Mutating a helical minibinder against a bacterial Ig domain

The target is a bacterial Ig domain-containing protein, or possibly one domain of it. Its site combines strands bearing aromatic and aliphatic side chains with neighbouring loops and a short helical stretch.

Target sequence: MARFPTLGPGDKVRDKHLPDRLTEESLDSSYAPVSRAAKNPDEIAVGAITRSANGAATGFSVVWDDGATGVFVGTESTTTPGAIDSYTVTHVLGGVTTTYTQPALTRNASGAVTARPAMTVS

Starting binder: MSEIELQQELLEDQQEAMDEAEAAGELTAENVEDEPWFQRLMRRIRRKLRRNGYDYERLYRRMKQLVIMRYYFLNQ

A model of the two together, with the target as the first chain:
Amino acid sequence: MARFPTLGPGDKVRDKHLPDRLTEESLDSSYAPVSRAAKNPDEIAVGAITRSANGAATGFSVVWDDGATGVFVGTESTTTPGAIDSYTVTHVLGGVTTTYTQPALTRNASGAVTARPAMTVS
Amino acid sequence: MSEIELQQELLEDQQEAMDEAEAAGELTAENVEDEPWFQRLMRRIRRKLRRNGYDYERLYRRMKQLVIMRYYFLNQ
């Protein structure tokens, strides 16, 4: 089946210099493992995933694209079982630890999220 | 501006973009990378990194991973 090479046969430009249409979005597709991890922690965890009785993923190890390691720790909501209200994730490279924190969400009496504080870095 | 301070500013940009996307009903896709709001946020982050002279690829990728991870927890 004939395909649509952007360049002639045997051309070696497939790695870097795509047309303008293939911009930052094209480069972003190389991070597919991270995208899957964001939707399904089972695909990014190194080792076991700690889960609450309600199925919330409250702890697991991660590997960053630059080779750094890290640990995700989530705090399950007391009002919405199975949901995470806050979390931290660490980035450890060369003995330097950076911590990214999602402060606790605010929920109304029905459990719906009414405020999401900005993440912080330390 | 230090690297930590820049990262904090980028996290505030993440906050704004995701709040606007939620208000517009745009936090629904199974693949966050297809969302126009995500693509706009990542372009803003890239622009700010260039302007501040930081290691463009390393911090860009880290911020992207953080947005994706946060999206997961907002869409539970």

The 76-residue binder meets the site mainly through its first and third helices. All structures here are modelled, and every effect on binding is a computer's judgement of the interface rather than a measurement. Each candidate is made from the best design so far and compared with it.

Q7H/L74M is a far poorer predicted binder. In the binder's first helix, His7 keeps the glutamine's hydrogen bond to target Tyr100 but stops packing against that ring. In the third, Met74 rests on target Arg116, which leucine only grazed. The binder shifts, and these modest changes do not readily explain so large a loss.

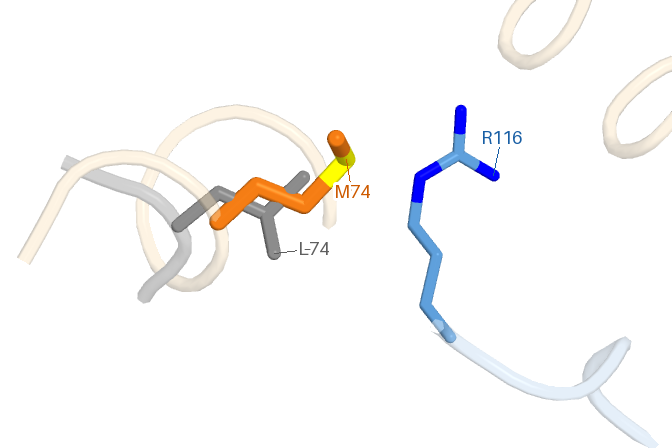
L74M beside target Arg116, with the old side chain gray, the new one orange and target residues blue. In every panel, a dashed line is a polar contact in that particular model; the text goes by what most predictions agree on, which may be fewer bonds.

E22Y/Y60N underperforms badly in silico and has no reliable placement on the target. Binder Glu22 formed a salt bridge with target Arg116, which neutral tyrosine cannot replace. Binder Tyr60 had no lasting target contact, though it may support the binder's own fold.

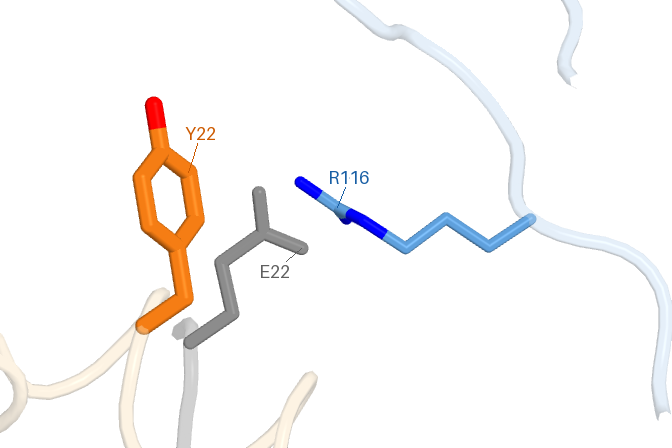
E22Y near target Arg116, overlaid on the earlier pose.

Q15S/Q65K outperforms the starting design in silico. In the first helix, the smaller Ser15 preserves a hydrogen bond to the backbone of target Arg116 and packing on Ala118. In the third, Lys65 still lies against target Trp64 but gives up glutamine's contacts with Asp65. The binder shifts, its Arg70 bonding to the Arg116 backbone and its Phe73 reaching target Pro41. This reseating may explain the gain, though neither mutation can be credited alone. Both are carried forward.

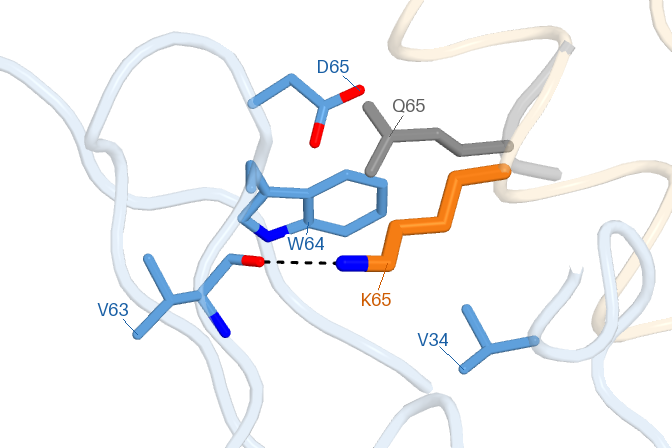
Q65K among target Val34, Val63, Trp64 and Asp65.

Q7A/A29L is predicted to be very damaging, leaving the pose uncertain. Alanine cannot supply the hydrogen bond that binder Gln7 made to target Tyr100 and offers little packing surface. Ala29, in a binder loop, had no persistent target contact, so any effect of leucine there is unexplained.

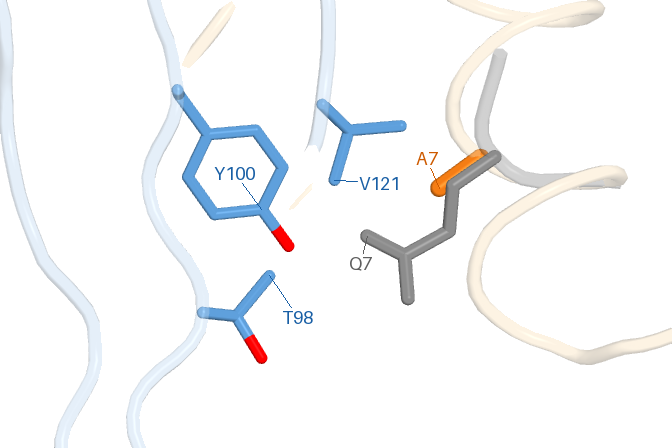
Q7A near target Thr98, Tyr100 and Val121, overlaid on the earlier pose.

Q7L/L66Y is far inferior by the score, with no dependable pose. Leucine restores bulk at binder position 7 but cannot hydrogen bond to target Tyr100. Binder Leu66 sat against target Trp64 and Tyr100, where a larger, rigid tyrosine may not fit.

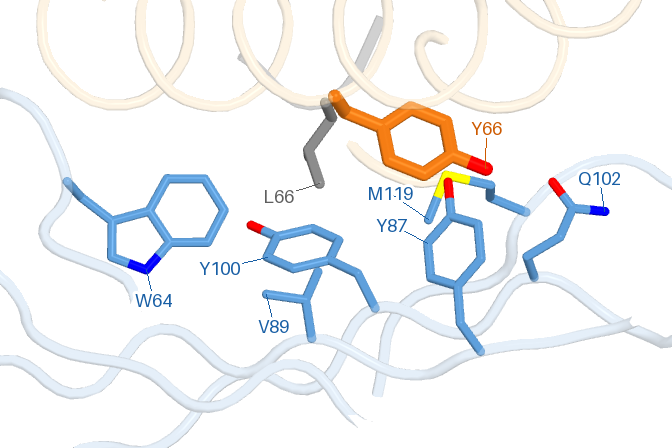
L66Y near target Trp64 and Tyr100, overlaid on the earlier pose.

S15M/R58L underperforms heavily in silico, and the model cannot place it with confidence. Methionine puts a long nonpolar chain where binder Ser15 bonded to the target's Arg116 backbone. Leucine removes the positive charge of binder Arg58, which lay against target Asp66. Either change could spoil a polar match.

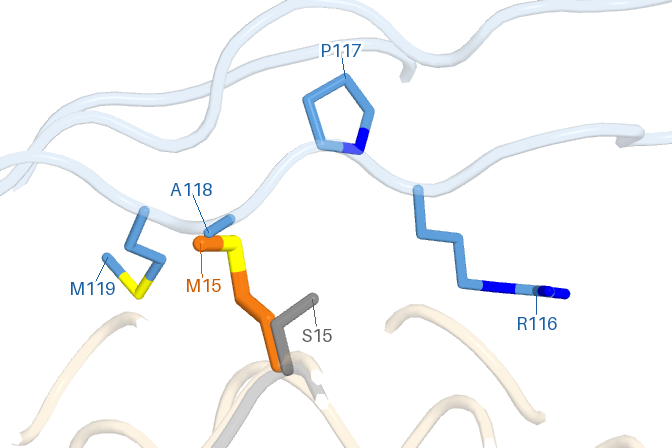
S15M near target Arg116 and Ala118, overlaid on the earlier pose.

R58M/L66F is a much poorer predicted binder, again without a settled pose. Binder position 58 loses its charge beside target Asp66, and a ring replaces binder Leu66 against target Trp64 and Tyr100. Phenylalanine lacks tyrosine's hydroxyl, so if position 66 is responsible in both cases, ring size or shape is the likelier problem.

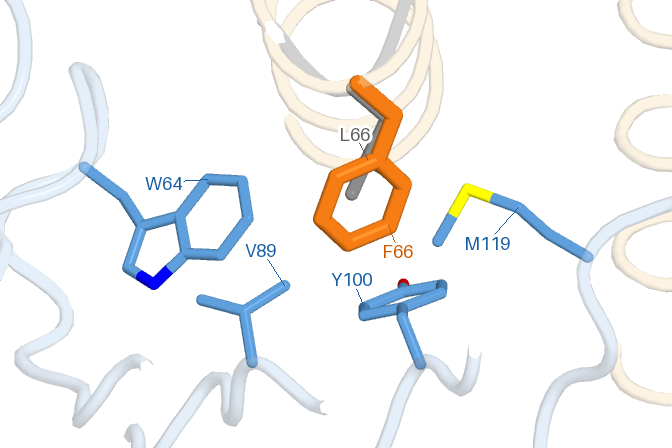
L66F near target Trp64, Val89 and Tyr100, overlaid on the earlier pose.

Q8Y/R70L is predicted to be severely damaging, and its placement is unreliable. Binder Gln8 hydrogen bonded to the backbone of target Met119 and Val121, while binder Arg70 bonded to the Arg116 backbone and lay on Met119. Exposed backbone needs well-positioned polar partners: tyrosine has a very different geometry, and leucine has no polar side-chain group.

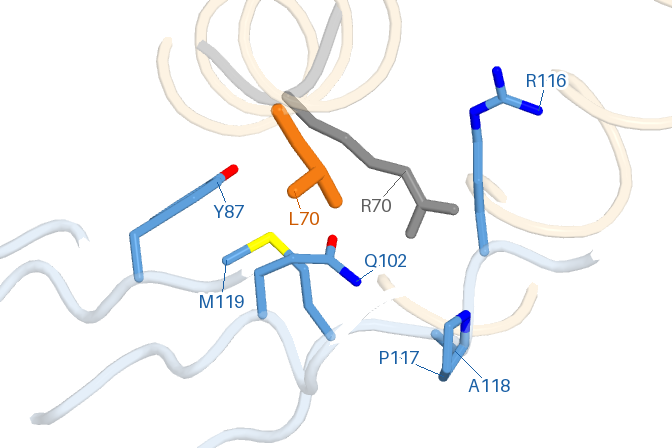
R70L near target Gln102, Arg116 and Met119, overlaid on the earlier pose.

R61T/F73Y is greatly inferior by the score and yields no trustworthy pose. Threonine shortens and neutralizes binder Arg61, which touched target Asp65. Binder Phe73 nestled among target Pro41, Phe60, Phe72, Ile84 and Tyr87, largely nonpolar surroundings where an added hydroxyl could be costly to bury.

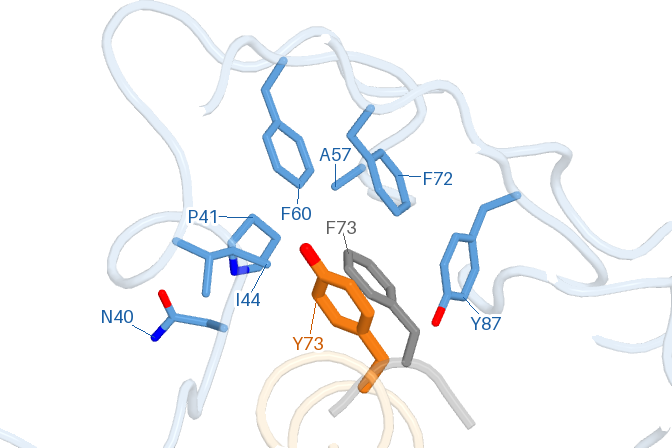
F73Y among target Pro41, Phe60, Phe72 and Tyr87, overlaid on the earlier pose.

E22T/N31I underperforms by a wide margin in silico, with its binding mode in doubt. Like tyrosine earlier, threonine at binder position 22 removes the salt bridge to target Arg116. Binder Asn31 only brushed target Arg36, but branched isoleucine might disturb the loop that holds it.

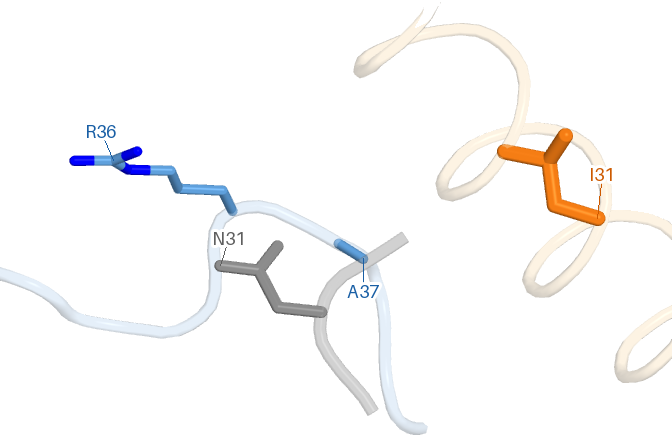
N31I near target Arg36 and Ala37, overlaid on the earlier pose.

E30P/N31D is predicted to be highly damaging, and no convincing pose emerges. Binder Glu30 lay against target Lys39, and proline both removes its charge and constrains the loop. Aspartate at binder position 31 might seem to suit nearby target Arg36, but any such benefit fails to rescue the pair.

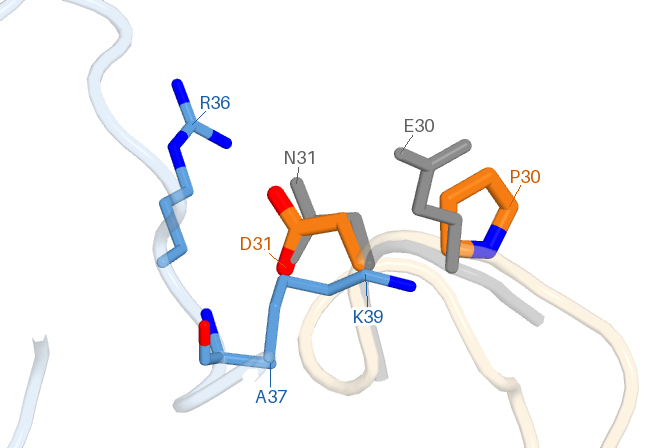
E30P/N31D near target Arg36, Ala37 and Lys39, overlaid on the earlier pose.

Q8Y/R70Q is a far poorer predicted binder whose pose is unresolved. Glutamine keeps binder position 70 polar but may be too short to reach the target's Arg116 backbone. Because Q8Y again removes the amide that bonded to target Met119 and Val121, that shared mutation could account for both losses.

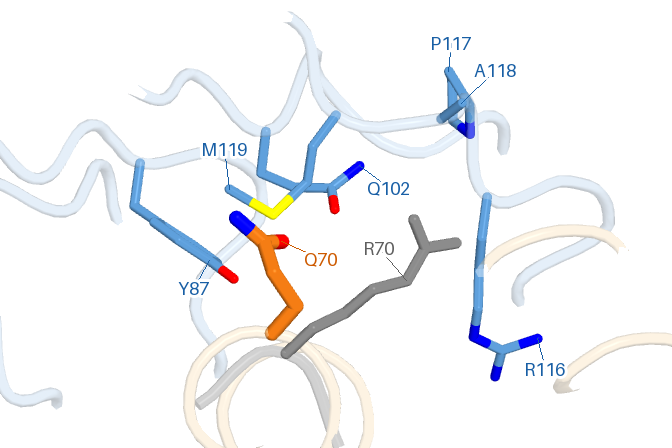
R70Q near target Gln102, Arg116 and Met119, overlaid on the earlier pose.

N31H/Y72S is far inferior by the score and cannot be positioned reliably. Histidine alters the binder loop at its glancing contact with target Arg36. Serine strips away the ring of binder Tyr72, which covered target Lys39, Asn40 and Pro41, plausibly the greater loss.

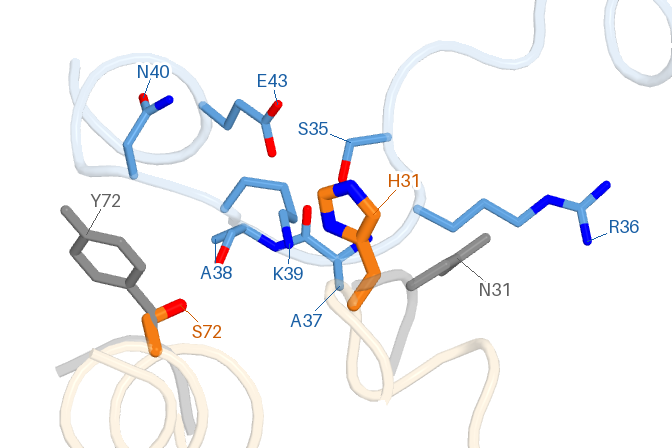
N31H/Y72S near target Arg36, Lys39 and Asn40, overlaid on the earlier pose.

I68R/Y72W is predicted to be advantageous. Both lie in the binder's third helix. Ile68 made no sustained target contact, whereas Arg68 forms a salt bridge with target Glu43. Trp72 donates a hydrogen bond to the target's Lys39 backbone and spreads its larger ring across Lys39, Pro41, Ile44, Ala57, Phe60 and Phe72. As the pose adjusts, binder Phe73 leaves target Pro41, Phe60 and Phe72 and gains Asp85 and Gln102. Charge pairing and fuller packing may both contribute, and both mutations join the best design so far.

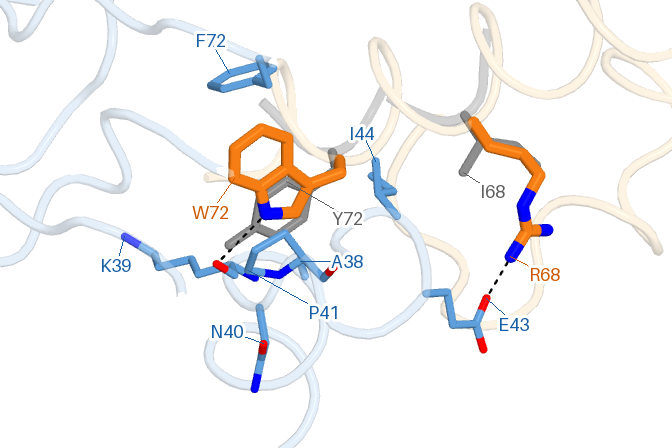
I68R/Y72W among target Lys39, Pro41, Glu43, Ile44 and Phe72.

L11R/E30M underperforms sharply in silico, leaving no credible pose. Binder Leu11 rested on target Met119, Thr120 and Val121, a mostly nonpolar patch that probably suits charged arginine poorly. Binder Glu30 now only skimmed the target's short helix, so contacts say little about the methionine.

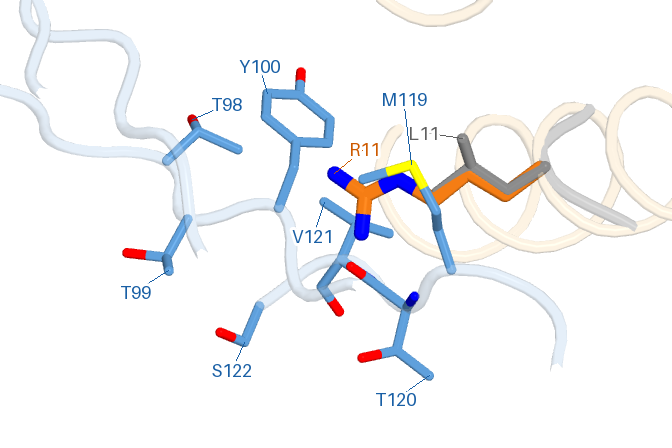
L11R near target Met119, Thr120 and Val121, overlaid on the earlier pose.

R62F/R70L is a much poorer predicted binder. Binder Arg62 formed a salt bridge with target Asp66, hydrogen bonded to His91 and Tyr100, and packed on Trp64. Phe62 merely rests against Asp66 and His91. Binder Arg70 bonded to target Gln102 and the backbone of Arg116 and Pro117, whereas Leu70 hardly reaches Tyr87 and Gln102. Losing both polar networks probably explains the decline.

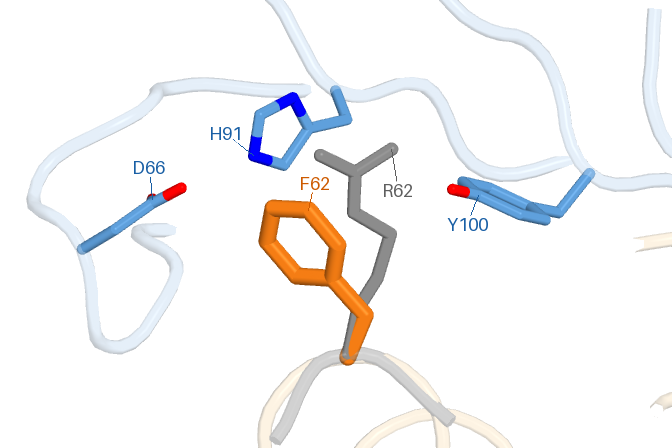
R62F beside target Asp66, His91 and Tyr100, with the old binder overlaid on the new pose.

The best design overall carries Q15S/Q65K/I68R/Y72W. It is a far better predicted binder than the start, and its interface is modelled with confidence.

Final binder: MSEIELQQELLEDQSEAMDEAEAAGELTAENVEDEPWFQRLMRRIRRKLRRNGYDYERLYRRMKKLVRMRYWFLNQ

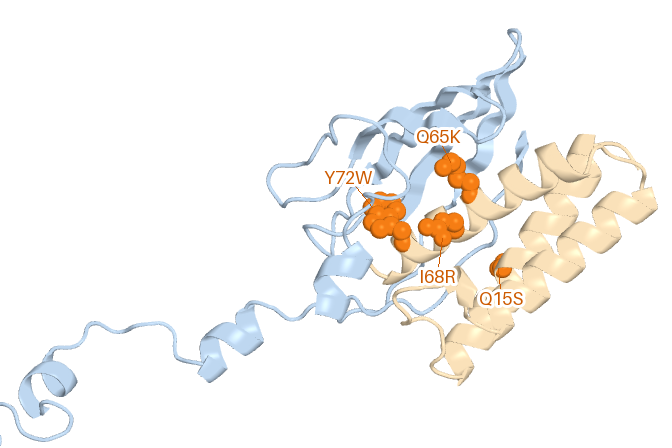
The final complex, with the target pale blue, the binder pale orange and side chains that differ from the start as orange spheres.

Since mutations came in pairs, preferences at single positions remain inferences. The predictions favor a nonpolar centre on the binder's third helix: Leu66 against target Trp64 and Tyr100, Met69 against Phe72 and Val89, a large Trp72 reaching Pro41, Ile44 and Phe60, and Phe73 beside Ile84 and Tyr87. Around it they favor long, positive side chains, with Arg62 pairing with target Asp66, Arg68 with Glu43, Arg70 bonding to Gln102 and nearby backbone, and Lys65 lying on Trp64.

On the binder's first helix, they favor glutamines at 7 and 8 for hydrogen bonds to target Tyr100 and the backbone of Met119 and Val121, nonpolar Leu11 on those last two residues, a small Ser15 by Ala118, and acidic Glu22 opposite Arg116. They argue against replacing the polar anchors with hydrophobic residues, placing a ring at binder position 66, shrinking 72, or adding charge at 11 or a hydroxyl at 73. Changes to the binder loop at 29 to 31 also warrant caution, as every candidate containing one fares poorly in silico.